Target, a eukaryotic tRNA(adenine(34)) deaminase: MDPFALMGEALLQAETALKLAEVPVGCVFVHPRLGMIGQGHNNTVASCNGTRHAELEAINQMAEQGYSVSTMAECILYVTVEPCIMCACALRHVGLKQVVFGCGNEKFGGCGSVLPVHSTVMPGLCQLEVVSGVRSEEAVALLRRFYAQENQEAPMPQKRTKRQLQLAEEAKSVLEVDR

Starting minibinder, 67 residues: RREDREFVLQAAVAGALFDDGALYERYREELRRRGVRDVERAYRRGEELRREFPGDPDFIRRILRFF

Computed backbone of the complex, before any changes:
């Protein structure tokens, strides 16, 4: 299938997260023979569990459906935002060899932005090949909408709470990660 | 803070998935640069969980239930 179309499926997952008031990150796992066998979106707010990022949700869904780790390892992951350090670790532990992502993740990115977890040499683990920038502007737009909606309650933007300023800085950080 | 809490959870899962002091030290250095605390305790909690449940998809499901 076309990589742009596959990122489109990940973006649909991210849009679902946005509608649920979650950080709009979405992903799909695509197997070369079985097709799209895994999908997920961020679910940290609803679950009250900060580890429930899109990638781990999709791995959990594939495991619940009876897919083996070796089958998961044959997939290519399409995710709208650069995997965080935690998820990059998990993907390598599963044995995944490729990830395609949209926009970078300046605050938490484990595939270059914060730490190069994807390429750190680790005995017994394959490195994770990354391709970035696939439909990145659409991924950024979803993140911008999420953080703007969460923080835009007052009609006087020059008077923001300390929390609103922190969240706006986080959104700016995400928007600038492609460097 | 939320950022601190996120990094602490990430360290715990990283400890659960990787038994590699070099990656831990680089991660710890980055979090120290940002002023984040309690990383070592979270990482060691992750190592304890890893020992109980060797890394596989079932372990990831158990992590998702614990955090």
């Amino acid at each position: 299938m076309d990589p742009f179309a596959l990122m489109g499926e990940a973006l649909l997952q991210a849009e679902t997260a946005l509608k649920l008031a979650e950080v709009p990150v979405g992903c799909v796992f695509v197997h070369p023979r079985l097709g799209m066998i895994g999908q997920g979106h961020n679910n940290t707010v609803a679950s009250c569990n900060g580890t429930r990022h899109a990638e781990l949700e999709a791995i959990n869904q594939m495991a619940e459906q009876g897919y083996s780790v070796s089958t998961m390892a044959e997939c290519i992951l399409y995710v709208t935002v650069e995997p965080c350090i935690m998820c990059a670790c998990a993907l390598r532990h599963v044995g995944l060899k490729q990830v395609v992502f949209g926009c970078g993740n300046e605050k938490f990115g484990g595939c270059g932005s914060v730490l190069p977890v994807h390429s750190t040499v680790m005995p017994g683990l394959c490195q994770l090949e990354v391709v970035s920038g696939v439909r990145s502007e659409e991924a950024v737009a979803l993140l911008r909408r999420f953080y703007a909606q969460e923080n835009q309650e007052a009609p006087m933007p020059q008077k923001r709470t300390k929390r609103q300023l922190q969240l706006a800085e986080e959104a700016k950080s995400v928007l600038e990660v492609d460097r | 803070r939320r950022e601190d809490r996120e990094f602490v959870l990430q360290a715990a899962v990283a400890g659960a998935l990787f038994d590699d002091g070099a990656l831990y030290e680089r991660y710890r250095e980055e979090l120290r640069r940002r002023g984040v605390r309690d990383v070592e305790r979270a990482y060691r909690r992750g190592e304890e969980l890893r020992r109980e449940f060797p890394g596989d998809p079932d372990f990831i499901r158990r992590i998702l239930r614990f955090f």

The site centred on a largely nonpolar stretch of the target, Cys84 to His93, flanked by loops carrying Thr51, Lys107 and Phe108, and Val114 to Leu125. The binder's first helix ran from Phe108 across that stretch, its second followed the Val114 loop, and its fourth lay against Thr51 and Leu56. All structures and binding effects described here were computed, not measured.

The first design combined tyrosine 27 to leucine with valine 36 to isoleucine, and was predicted to leave the binder holding the target more tightly. In the second helix, Tyr27 had touched target Ile85 and Leu115, whereas Leu27 touched only Leu115. Loop position 36 made no steady contact in either form. A smaller aliphatic side chain may have fitted better at 27, but neither substitution was tested alone. Both were carried forward.

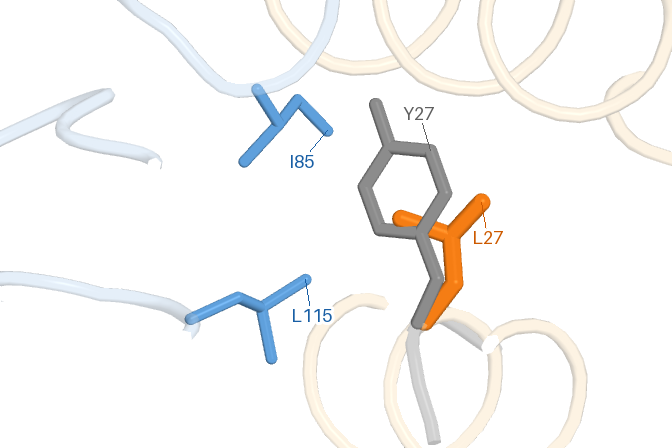
Tyrosine 27 to leucine, with the old side chain gray, the new one orange, and target Ile85 and Leu115 blue. The close-ups each come from a single predicted structure, whose polar contacts are dashed; the text follows the consensus of the predictions, so the two can differ.

With arginine 26 to glutamine, the modelled grip on the target tightened. Arg26, in the second helix, had rested on target Pro116. Gln26 kept that contact, added Leu115 and Thr120, and hydrogen-bonded to Thr120. The shorter, neutral amide probably suited this uncharged loop, and it joined the running best.

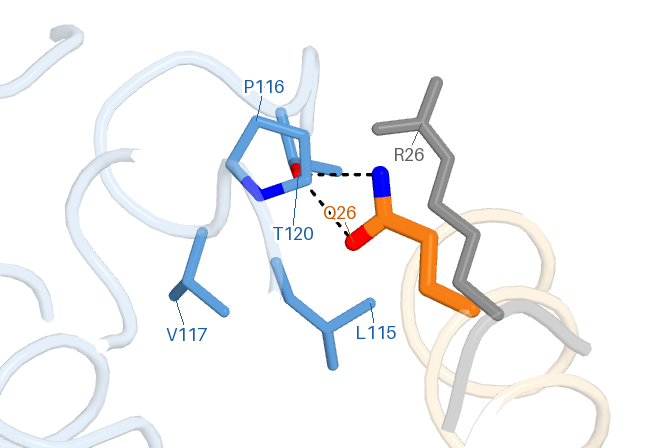
Arginine 26 to glutamine beside target Leu115, Pro116, Val117 and Thr120.

Arginine 34 to threonine was predicted to make a far looser binder than the running best. Arg34 had reached from the second helix to hydrogen-bond with the backbone of target Lys107. The variant could not be placed reliably, but threonine was plausibly too short to span that gap. Arginine stayed.

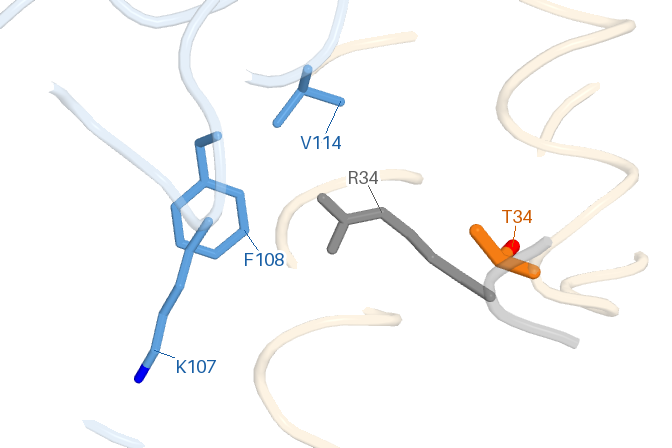
Arginine 34 to threonine near target Lys107, Phe108 and Val114.

Relative to the running best, phenylalanine 18 to leucine with glutamate 48 to arginine strengthened the computed association. In the loop after the first helix, Phe18 had touched target Cys89, Arg92, His93, Met122 and Leu125, and Leu18 kept all but Arg92. In the third helix, Glu48 had lacked a steady partner, while Arg48 grazed target Val174 and Glu176. Either a neater hydrophobic fit or a more favorable charge near Glu176 could have helped. Both substitutions were kept.

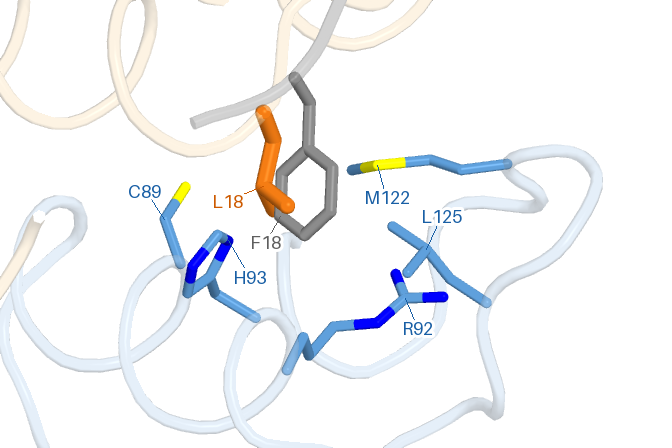
Phenylalanine 18 to leucine among target Cys89, Arg92, His93, Met122 and Leu125.

Glutamine 10 to valine: a large predicted impairment. Gln10, in the first helix, had lain against target Cys84, Ile85, Met86 and Phe108. Val10 no longer reached Phe108, and binder Leu18 lost target His93 and Leu125 as the surrounding contacts rearranged. The short, branched side chain apparently could not fill this central position, and glutamine was retained.

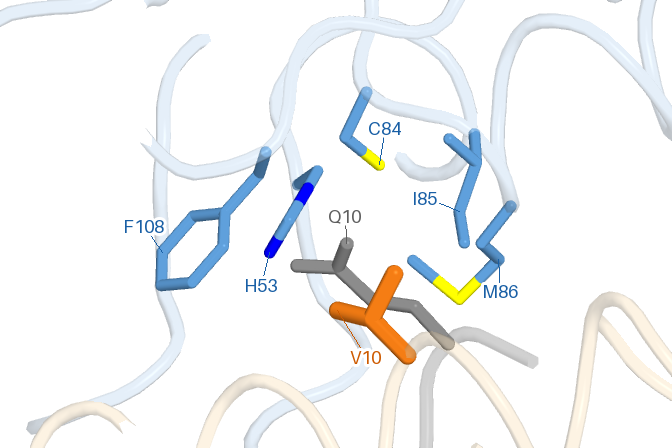
Glutamine 10 to valine with target His53, Cys84, Ile85, Met86 and Phe108.

Once aspartate 20 to serine and arginine 45 to leucine were introduced, the binder was expected to bind about as before. Loop residue 20 touched target Met122 either way. Position 45, in the third helix, traded target Glu176 for Val174. Elsewhere, binder Arg48 gained a salt bridge to target Glu170 and binder Gln26 lost target Pro116, so gains and losses may have balanced. Neither substitution was kept.

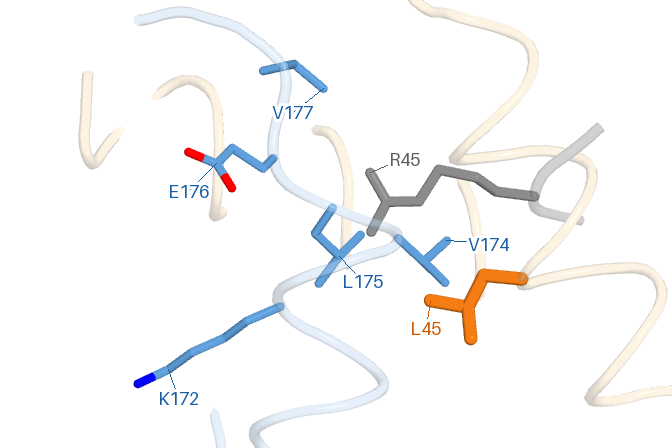
Arginine 45 to leucine near target Lys172 and Val174 through Val177.

Leucine 23 to threonine left the binder, by prediction, binding far less tightly. From the second helix, Leu23 had covered target Cys89 and Met122, and no dependable binding arrangement emerged without it. A small, polar side chain was probably a poor partner for these nonpolar, sulfur-containing residues. Leucine stayed.

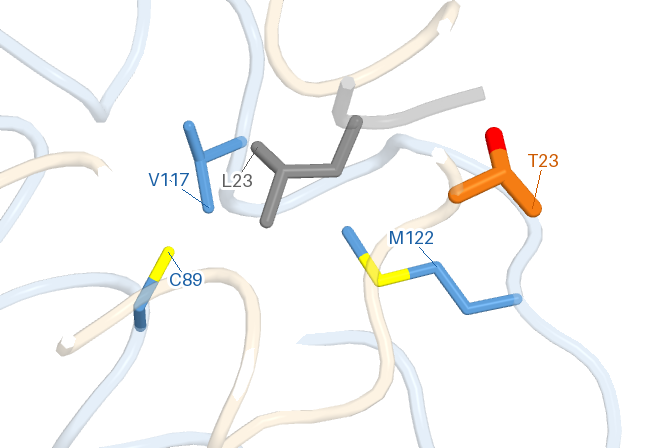
Leucine 23 to threonine, with the variant laid onto the earlier design's pose, beside target Cys89, Val117 and Met122.

The computed grip of the leucine 9 to tyrosine variant loosened. Leu9, in the first helix, had touched target Gly50, Thr51 and Leu175. Tyr9 exchanged Leu175 for Leu167 and hydrogen-bonded to Asn49 and the Gly50 backbone. However, the binder shifted, and its Leu18 lost target His93 and Leu125. Accommodating the ring may have cost more than the hydrogen bonds returned, and the design was dropped.

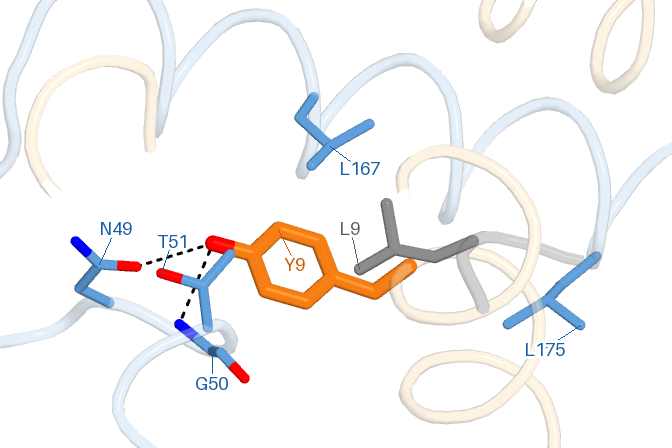
Leucine 9 to tyrosine with target Asn49, Gly50, Thr51, Leu167 and Leu175.

Arginine 34 to methionine with phenylalanine 66 to leucine gave a much looser binder in the model. Met34 leaned on target Phe108 but could not replace the hydrogen bond to the Lys107 backbone. In the fourth helix, Leu66 lost the faint contact Phe66 had made with target Ala171. The binder shifted, its Glu3 and Glu6 coming away from target Phe108. Loss of Arg34 was the likelier cause, given the threonine result, although this design did not isolate it. The running best stood.

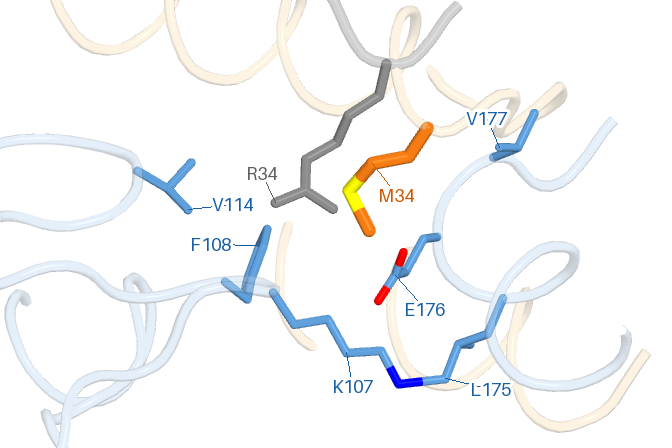
Arginine 34 to methionine near target Lys107, Phe108, Val114 and Leu175 through Val177.

Relative to the running best, leucine 31 to alanine strengthened the predicted association. Neither side chain at this second-helix position steadily touched the target. Elsewhere, binder Gln10 gained hydrogen bonds to the backbone of target Ile85 and Met86, while binder Phe7 and Ala14 lost target Phe108 and Cys89, respectively. No direct contact explained the gain, though less bulk may have let the helices settle differently. Ala31 was carried forward.

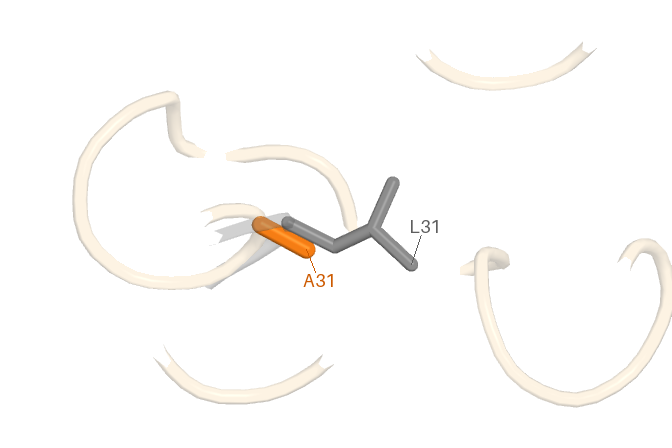
Leucine 31 to alanine, with no target residue close enough to be drawn.

Isoleucine 63 to valine: a predicted wash. Ile63, in the fourth helix, had only brushed target Thr51. Val63 lost that contact, while binder Ile60 picked up target His93. The missing methyl group seemed to matter little, and the running best kept isoleucine.

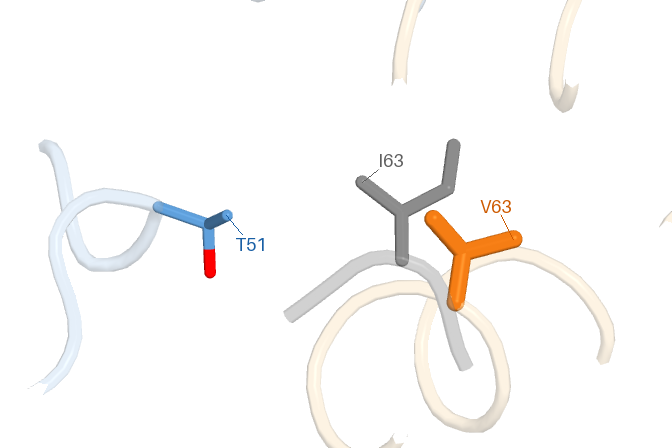
Isoleucine 63 to valine near target Thr51.

With arginine 2 to tyrosine in place, modelled binding remained much as before. Arg2, at the start of the first helix, had formed a salt bridge with target Glu150, whereas Tyr2 found no steady partner. Peripheral charge pairs compete with water, which may explain why this one was dispensable. The substitution was not adopted.

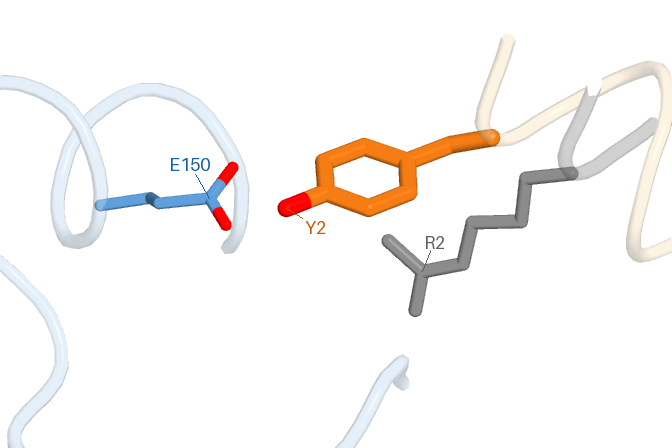
Arginine 2 to tyrosine near target Glu150.

Aspartate 20 to asparagine together with isoleucine 63 to valine was predicted to leave the binder binding about as tightly. Asn20 stayed on target Met122 and added a hydrogen bond to the Val121 backbone. Val63 again lost target Thr51 as binder Ile60 gained His93, and binder Leu64 lost target Asn60. The extra hydrogen bond brought no evident net benefit, and the running best was unchanged.

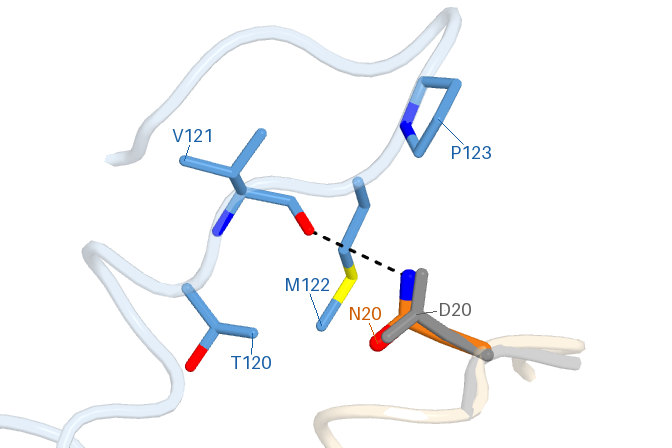
Aspartate 20 to asparagine, with the old binder laid onto the new pose, beside target Thr120, Val121, Met122 and Pro123.

The predicted grip of the glutamine 10 to histidine variant neither tightened nor loosened appreciably. His10 lacked glutamine's hydrogen bonds to the backbone of target Ile85 and Met86, but it lay against both residues, Cys84 and, unlike valine, Phe108. This suggested that filling the space mattered more than those bonds. Glutamine stayed.

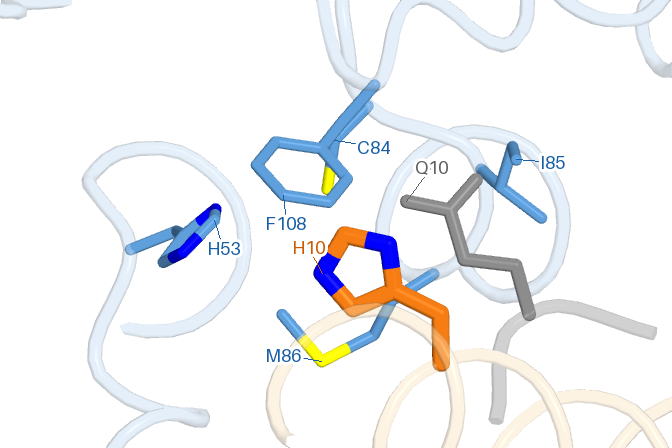
Glutamine 10 to histidine with target His53, Cys84, Ile85, Met86 and Phe108.

Leucine 23 to lysine with phenylalanine 67 to tyrosine was expected to make a far looser binder than the running best. Leu23 had covered target Cys89 and Met122, and the terminal Phe67 had rested on target Thr51. The variant yielded no trustworthy placement. A charge on that nonpolar patch was a plausible cause, consistent with the threonine result at 23, but Tyr67 could not be excluded. Both were discarded.

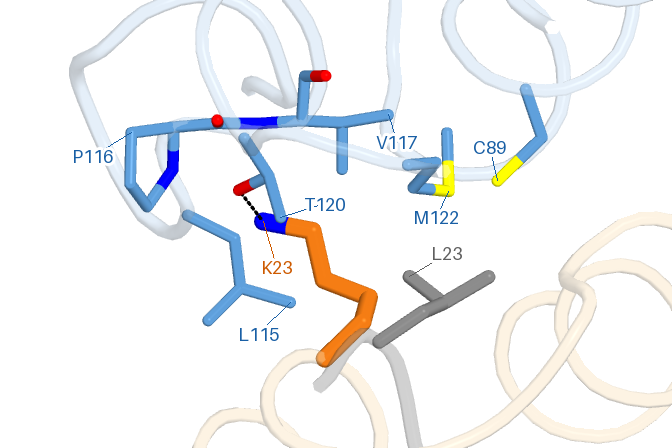
Leucine 23 to lysine among target Cys89, Leu115, Pro116, Val117, Thr120 and Met122.

The best design overall carried Leu18, Gln26, Leu27, Ala31, Ile36 and Arg48. It was predicted to bind far better than the start, with a confidently modelled interface.

Final sequence: RREDREFVLQAAVAGALLDDGALYEQLREEARRRGIRDVERAYRRGERLRREFPGDPDFIRRILRFF

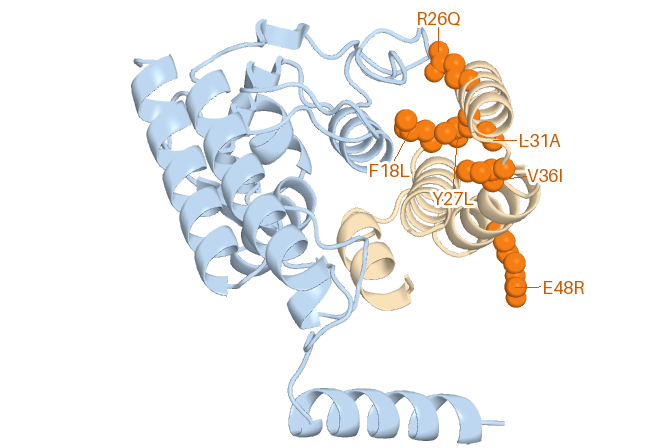
The whole final complex, with the target pale blue, the binder pale orange, and side chains that differ from the start as orange spheres.

For this target, the predictions favored a nonpolar centre, with binder Val13, Leu17, Leu18, Leu23 and Leu27 covering target Met86, Cys89, His93, Leu115 and Met122, and binder Leu9, Ile60, Leu64 and Phe67 holding the region from Gly50 to Asn60. They favored a side chain at 10 long enough to reach target Phe108, either glutamine or histidine, along with two hydrogen-bonding anchors: Gln26 to target Thr120 and Arg34 to the target Lys107 backbone. Away from direct contact, alanine was preferred to leucine at 31, while positions 2, 20, 45 and 63 tolerated the substitutions tried. The predictions argued against a polar residue at 23, a short one at 10, a bulky ring at 9 and the loss of Arg34, and an added hydrogen bond or salt bridge did not by itself ensure a gain.